# Fitting a minibinder to a patchwork of charged and nonpolar surface

The target, a DUF169 domain-containing protein from Archaea, posed a problem of mixed chemistry. Its site combined nonpolar side chains with charged lysines and stretches of exposed backbone. A binder had to cover the greasy parts without burying polar groups that would then lack a partner.

All structures and outcomes here were computed, so effects on binding are predictions rather than experimental findings.

Target sequence: MADTILQKNKDYAEKLKTVLRLRYEPVAVKLVREGESLPDCCKRPEKQMSHCQAVFAAKAGACIAMTLEDESCHVGASALNMIATPEKVASGEFHAGMGMHDSVEAAGKMISDRMVVPFKVVGEAVCPLGEADFVPDVVEIVDIPERVYWIVPLETAEKGGRVQFSTSPFQCACEDVTAVPVCTAAPNISIGCFGCRKKTDMKADELAIGIPYDRIPEYVSRLDRYAAGPMSKAKRD

Starting binder sequence: RRRINQLDFFEVLDMLGLDPESPDYRELSMLFFDYMFDGDDDDDDSEDARAFFDYAFELGAKYNPDFYDQFNERFG

Modelled complex:
Amino acid sequence: MADTILQKNKDYAEKLKTVLRLRYEPVAVKLVREGESLPDCCKRPEKQMSHCQAVFAAKAGACIAMTLEDESCHVGASALNMIATPEKVASGEFHAGMGMHDSVEAAGKMISDRMVVPFKVVGEAVCPLGEADFVPDVVEIVDIPERVYWIVPLETAEKGGRVQFSTSPFQCACEDVTAVPVCTAAPNISIGCFGCRKKTDMKADELAIGIPYDRIPEYVSRLDRYAAGPMSKAKRD
Amino acid sequence: RRRINQLDFFEVLDMLGLDPESPDYRELSMLFFDYMFDGDDDDDDSEDARAFFDYAFELGAKYNPDFYDQFNERFG
Repeated sequence: MADTILQKNKDYAEKLKTVLRLRYEPVAVKLVREGESLPDCCKRPEKQMSHCQAVFAAKAGACIAMTLEDESCHVGASALNMIATPEKVASGEFHAGMGMHDSVEAAGKMISDRMVVPFKVVGEAVCPLGEADFVPDVVEIVDIPERVYWIVPLETAEKGGRVQFSTSPFQCACEDVTAVPVCTAAPNISIGCFGCRKKTDMKADELAIGIPYDRIPEYVSRLDRYAAGPMSKAKRD
Repeated sequence: RRRINQLDFFEVLDMLGLDPESPDYRELSMLFFDYMFDGDDDDDDSEDARAFFDYAFELGAKYNPDFYDQFNERFG
């Protein structure tokens, strides 16, 4: 009998966490399309929260489902294409108020250069990968650089190349590690953002990577060989 | 009073008519940022909520004599 989606995801999560020596279980993110239901394994929050707060709560074990009504951060919701980018976000006016850009135009360029999920999203589900009874769009890992490093050889094992690292002062969880991997069908590394580092439990020594779910089976298939080979010879503190 | 989300905040900025590059805009935006992501308690009495609303109404008194009524009609 074929394994259920939940059983596959439990196996992936356990294998990834054990072999990579992760601090936390990987997080599964589903972007719910029109006509789809929110997964049963996740519950609506009692008050609004942001996508990045949901990701970091899921890193701590929560299973969260949200629609636009639940979203507190519309910068994040617009990167996910739950709504159109608000005018004050697109112009740069909102982020210019945070004092990290020399002008409204500079802040606006951060937004005009970002990727936006290329399909309408009506909700999201975010939980530990081993709790996901759904097929995620993205798997996200927050950890120290050495743990995240091993995704690079796993990704490039078949075709070589390089893994992208694209980030900005704002929008780590929503943009860098969710929207970008969806848009490019490739992993993207981020070092966090002002919001994540101020408003979640992200540690100073951590960074993040978003991985298209479709890549996970191939990564997991390589882990035993890597554990016996290159990982056995590596410095893995 | 109901919780102000990020879209609501953009309406507040429009009611106040602040220059996006002014110190008042910056201070209000940073107070909103703290309030928006406050996970401390599930009520509106938090220190971050009070800081944001107190400053918003202070700016209202300075920039828009109708602000109190507009705000309460929209969000009260």

Each trial mutated the running best, initially this 76-residue minibinder. Its first two helices and the loops beside them formed the interface.

## Helix 2 and its surroundings

Trial 1 combined Tyr25Gly and Gly39Ala. Tyr25, in helix 2, had rested against the target's Glu93 and Gly97, while Gly39, in the following loop, grazed target Lys47. The result was a predicted loss. Gly25 made no lasting contact, Ala39 only brushed the target, and new contacts elsewhere did not compensate. Glycine probably cost both surface coverage and helix stability, though the two mutations were not separated.

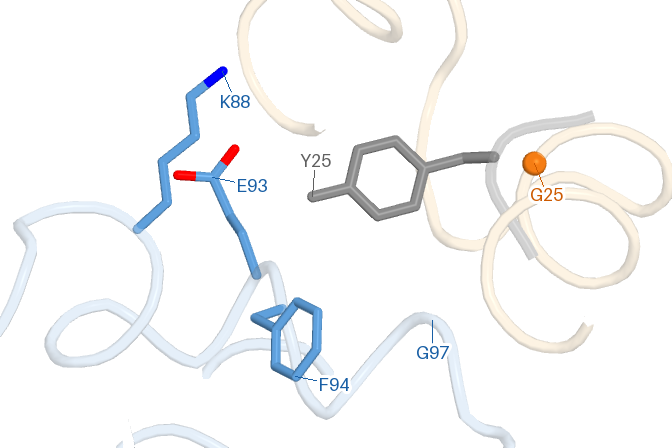
Tyr25Gly is shown near target Glu93 and Gly97, with the old side chain gray, the new one orange and target residues blue. Throughout, dashed lines are the polar contacts of just the one model drawn; only those that persist from model to model count as bonds in the text.

Trial 2 made Leu13Gln and Phe33Met. Leu13, in helix 1, had leaned on target Lys88, and Phe33, in helix 2, had spanned the target's Met98, Phe194, Gly195, Lys198 and Lys199. By the model, this design was less likely to bind. Gln13 still met Lys88, but Met33 reached only target Phe94 and Met98. A flexible chain may have filled this space less well than a ring, or glutamine may have suited the lysine's hydrocarbon stem less well than leucine.

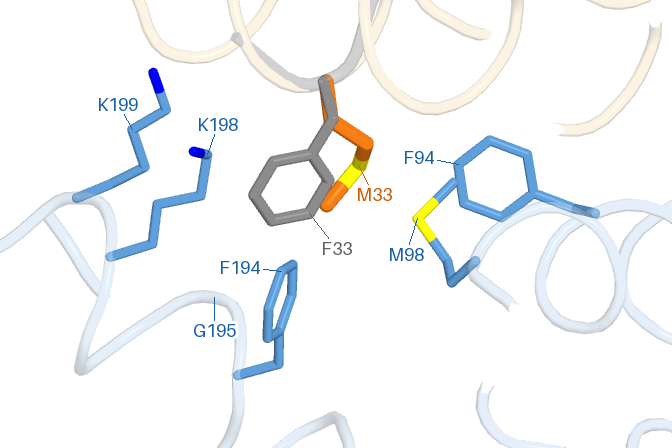
Phe33Met is shown with target Phe94, Met98, Phe194 and Lys198.

In trial 3, Arg26Gln replaced a helix 2 residue lying on target Gly97 and Gly99, and Tyr55Phe altered a helix 3 residue with no steady target contact. The prediction scarcely moved. Gln26 kept the Gly97 contact and Phe55 stayed off the interface, suggesting that neither the charge nor the hydroxyl mattered much.

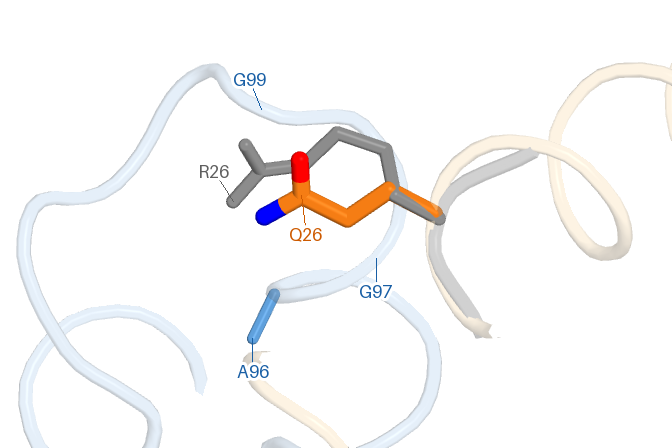
Arg26Gln is shown beside target Gly97 and Gly99.

## Helix 1 and the loop after it

Trial 4 introduced Phe10Tyr and Asp14Ser into helix 1. Phe10 had nestled among the target's Pro86, Lys88, Val89 and Phe94, and Asp14 had formed a salt bridge with Lys88. A large predicted loss followed. The model could no longer place the binder with confidence, so its new contacts were unknown. Tyrosine might have pushed a hydroxyl into nonpolar surroundings, and serine could not supply the charge for a salt bridge.

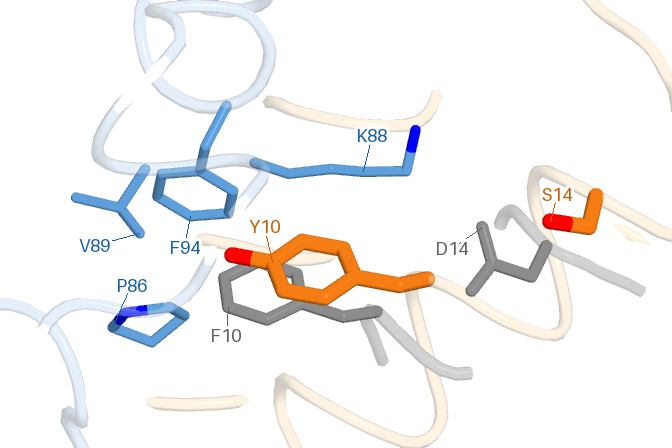
Phe10Tyr and Asp14Ser are shown with target Pro86, Lys88, Val89 and Phe94.

Trial 5 paired Glu21Met with Tyr25Phe. Glu21, in the loop between helices 1 and 2, had touched target Val104 and sat near the like charge of target Glu105; Tyr25 had covered target Glu93 and Gly97. The pair gave a predicted gain and became the running best. Met21 spread over the target's Ala96, Asp102, Ser103 and Val104, while Phe25 stayed on Gly97. Swapping a repelled charge for a nonpolar chain was a plausible reason, although the loss of the tyrosine hydroxyl could also have contributed.

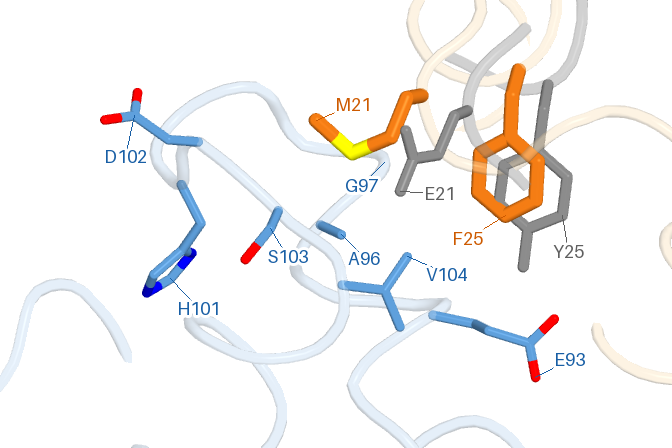
Glu21Met and Tyr25Phe are shown with target Ala96, Gly97, Asp102, Ser103 and Val104.

## Along helix 2 and into the next loop

Trial 6 tried Met30Ile and Phe33Leu in helix 2. Both original residues had touched target Met98 and Phe194, and Phe33 also reached target Lys198. The design was about as likely to bind as the running best, by the model. Ile30 retained Phe194, Leu33 retained Met98, and the binder's Phe37 regained packing against target Gln53. Sharing the nonpolar patch apparently sufficed, so an aromatic ring at position 33 did not seem essential.

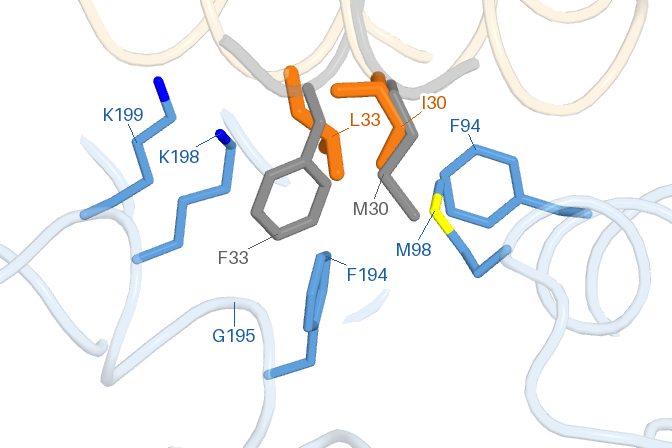
Met30Ile and Phe33Leu are shown with target Met98, Phe194 and Lys198.

Trial 7 joined Arg26Gln to Asp41Leu. Arg26 now only skimmed target Gly97, Met98 and Gly99, and the loop residue Asp41 brushed target Lys47. There was no clear predicted gain or loss. Gln26 remained peripheral, and Leu41 settled against Lys47, a contact perhaps too exposed to add much.

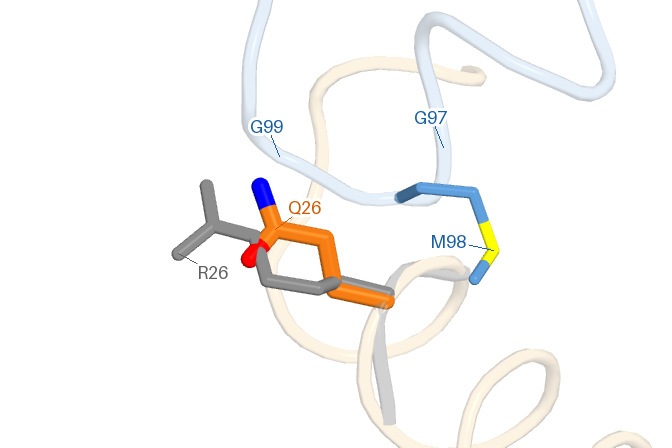
Arg26Gln is shown near target Gly97, Met98 and Gly99.

Phe37Gln and Asp41Trp made up trial 8. Phe37, in helix 2, had lain against the target's Ser50, Cys73 and Lys199, with a backbone hydrogen bond to target Gln53; Asp41 had lightly touched target Lys47. Predicted binding held level. Gln37 kept only Lys199, and Trp41 found no steady partner. The contacts did not explain why losing so much cost so little.

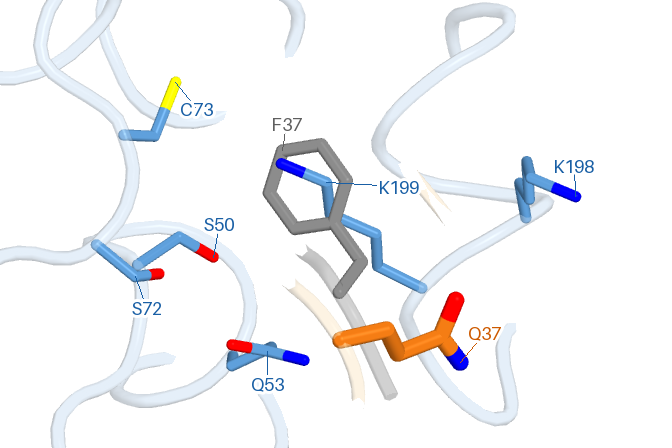
Phe37Gln is shown with target Ser50, Gln53, Cys73 and Lys199.

## Helix 1 and the loop, with helix 2

Trial 9 brought Phe9Ile and Asp14Thr to helix 1, where Phe9 had met target Phe94 and Asp14 had paired with target Lys88. By the model, the binder became far less likely to bind. Ile9 and Thr14 only grazed those partners, and the binder's Leu13 also lost Lys88. As in trial 4, a large loss accompanied removal of the salt bridge, but each time a phenylalanine had changed too.

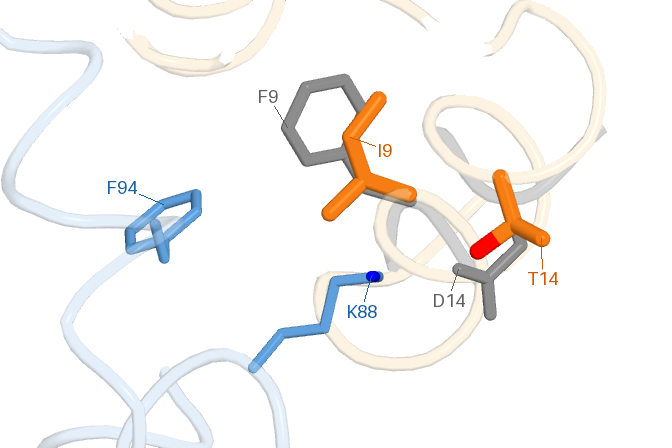
Phe9Ile and Asp14Thr are shown with target Phe94 and Lys88.

Trial 10 combined Pro20Glu and Phe37Met. The loop residue Pro20 had rested on target Glu93 and Val104, and Phe37 on target Ser50, Cys73 and Lys199. This came out as a predicted loss. Glu20 kept proline's partners but put a negative charge near Glu93, and the binder's Met21 lost Val104. Met37 held Ser50, Lys199 and the backbone bond to target Gln53. Since position 37 had tolerated glutamine, repulsion or a loosened loop at position 20 seemed the likelier cause.

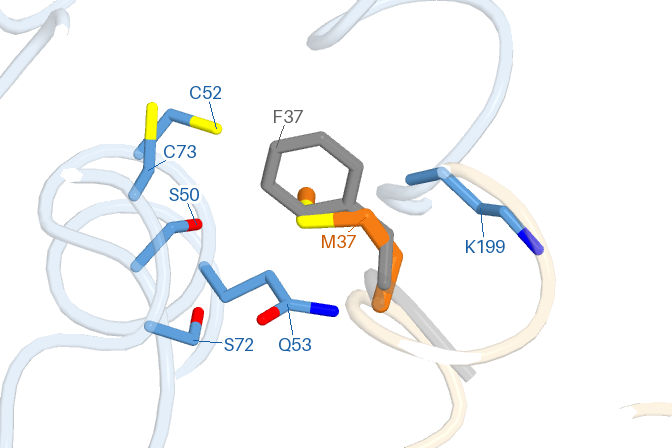
Phe37Met is shown with target Ser50, Gln53, Cys73 and Lys199.

In trial 11, Leu7Phe and Phe9Trp enlarged two helix 1 residues. Leu7 had touched target His74 and Pro86, and Phe9 had touched target Phe94. The model rated the design less likely to bind. Phe7 added target Ile83 and Trp9 stayed on Phe94, but the binder's Pro20 lost target Glu93. The larger rings may have shifted the fit, though the contacts gave no clear explanation.

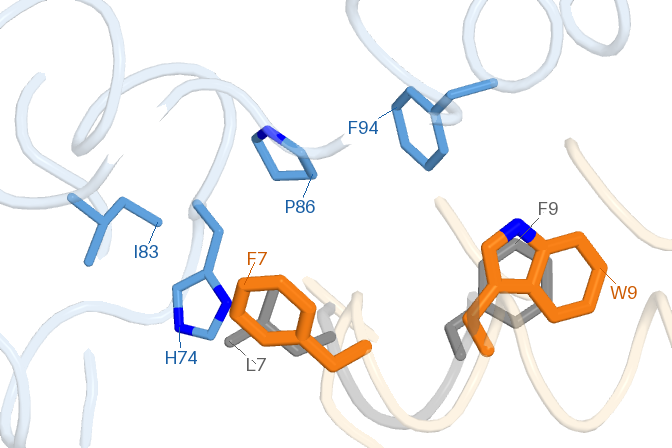
Leu7Phe and Phe9Trp are shown with target His74, Ile83, Pro86 and Phe94.

Trial 12 coupled Leu7Phe with Phe33Ser. Leu7 had sat on target His74 and Pro86, and Phe33 on target Met98, Phe194 and Lys198. The predicted loss was large. Phe7 again reached target Ile83, while Ser33 merely brushed Lys198. Phe7 had behaved the same way in the milder loss of trial 11, which pointed toward the small, polar serine leaving a nonpolar patch uncovered.

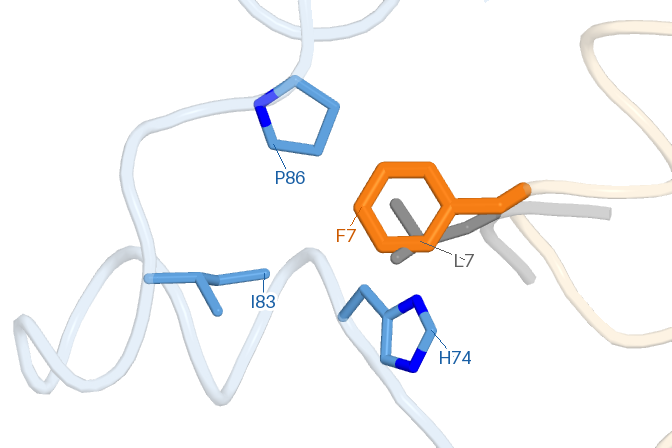
Leu7Phe is shown with target His74, Ile83 and Pro86.

Trial 13 changed the same positions with Leu7Glu and Phe33Asn, replacing the leucine on target His74 and Pro86 and the ring on target Met98, Phe194 and Lys198. Binding was far less likely, by the model. Glu7 hydrogen-bonded to His74 but left Pro86, and Asn33 only skimmed target Phe94 and Met98. The new hydrogen bond probably could not repay the lost nonpolar packing.

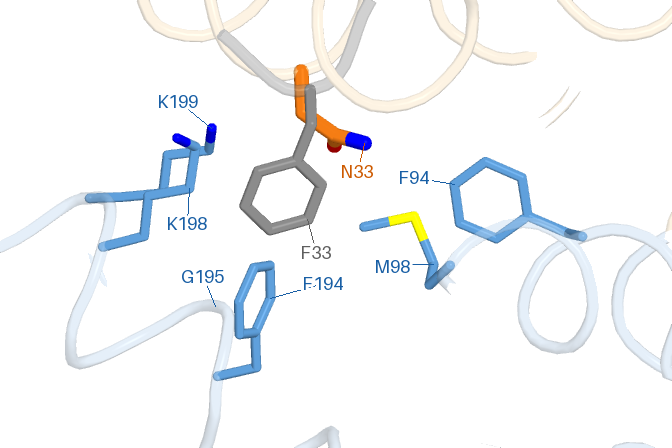
Phe33Asn is shown with target Phe94, Met98, Phe194 and Lys198.

## The edges of helix 2

Trial 14 made Arg26Gln and Gly39Asp. Arg26 had grazed target Gly97, Met98 and Gly99, and Gly39 had grazed target Lys47. Predicted binding was essentially unchanged. Both replacements kept those faint contacts, and Asp39 formed no salt bridge with Lys47, so the added charge apparently went unused.

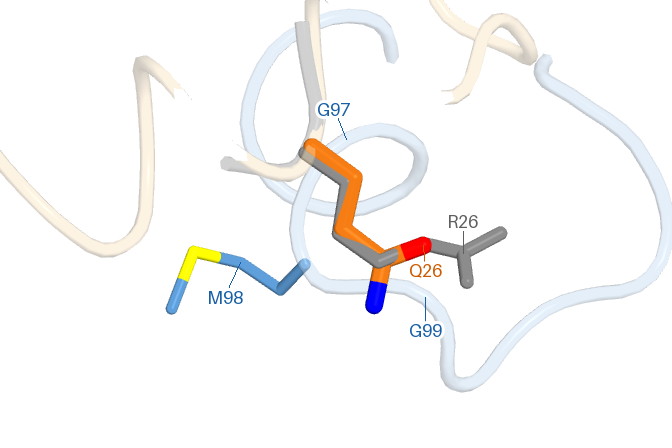
Arg26Gln is shown alongside target Gly97, Met98 and Gly99.

Trial 15 introduced Leu18Ile and Met36Asn. Leu18, in the loop after helix 1, had no steady target contact, while Met36, in helix 2, had lain against target Ser72. The design was more likely to bind, by the model, and became the running best. Ile18 stayed off the target, but Asn36 hydrogen-bonded to the backbone of Ser72. An amide plausibly suited that polar backbone better than methionine had, although Ile18 might have helped by shaping the loop.

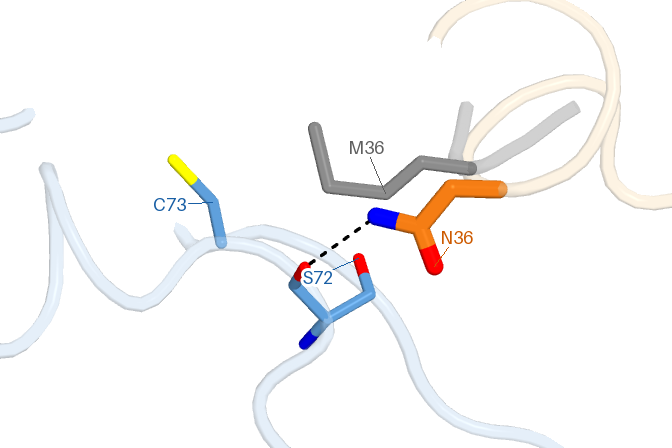
Met36Asn is shown with target Ser72 and Cys73.

Trial 16 paired Arg26Gln with Glu73Ala. Arg26 now rested on target Met98, and the binder's Glu73, in helix 4, had no steady target contact. Neither a predicted gain nor a loss emerged. Gln26 kept Met98 and Ala73 stayed clear of the target, again suggesting that position 26 did not need its charge.

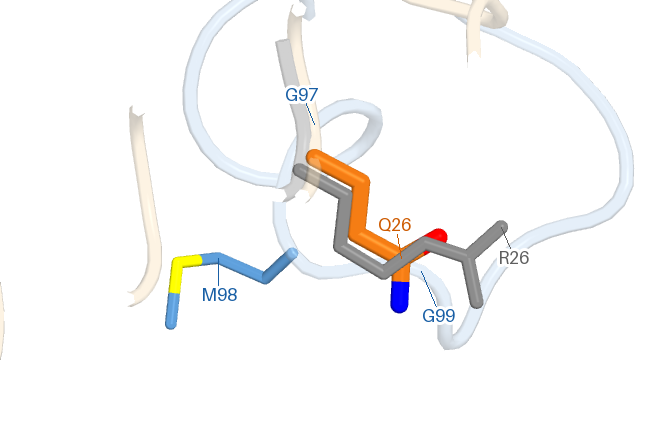
Arg26Gln is shown next to target Met98.

## The whole interface

The best design overall came from trial 15 and carried Leu18Ile, Glu21Met, Tyr25Phe and Met36Asn. It showed a large predicted gain over the start, with a confidently modelled interface.

Final binder sequence: RRRINQLDFFEVLDMLGIDPMSPDFRELSMLFFDYNFDGDDDDDDSEDARAFFDYAFELGAKYNPDFYDQFNERFG

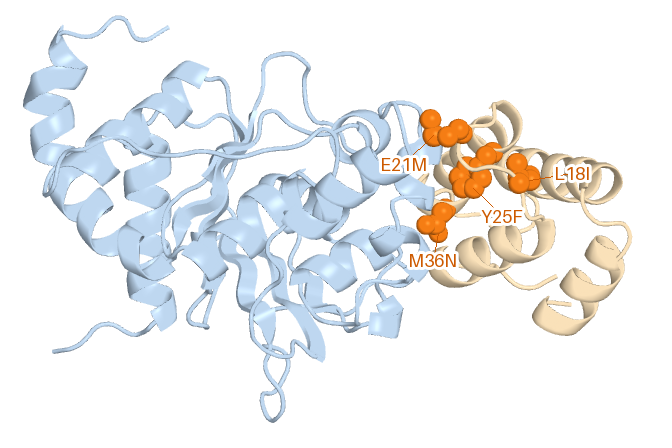
The final complex is shown with the target pale blue, the binder pale orange and side chains that differ from the start as orange spheres.

Because mutations came in pairs, preferences at single positions remained inferences. In helix 1, the predictions favored keeping Leu7 on target His74 and Pro86, Phe9 and Phe10 around target Phe94, and an acidic Asp14 opposite target Lys88. The binder's Gln6, never varied, hydrogen-bonded to the backbone of target His74 and Val75.

Further along, they favored Pro20 and a nonpolar Met21 near target Val104, and a ring at position 25 over target Gly97. Binder positions 30 and 33 suited sizeable nonpolar side chains near target Met98, Phe194 and Lys198, and position 36 suited an amide facing the backbone of target Ser72. The unvaried Asp34 supplied a salt bridge to Lys198, while binder positions 26, 37, 39 and 41 appeared more forgiving.

The predictions argued against acidic binder residues near target Glu93 and Glu105, glycine at position 25, small polar residues at position 33, enlarging positions 7 and 9 together, and disturbing helix 1's phenylalanines along with its salt bridge.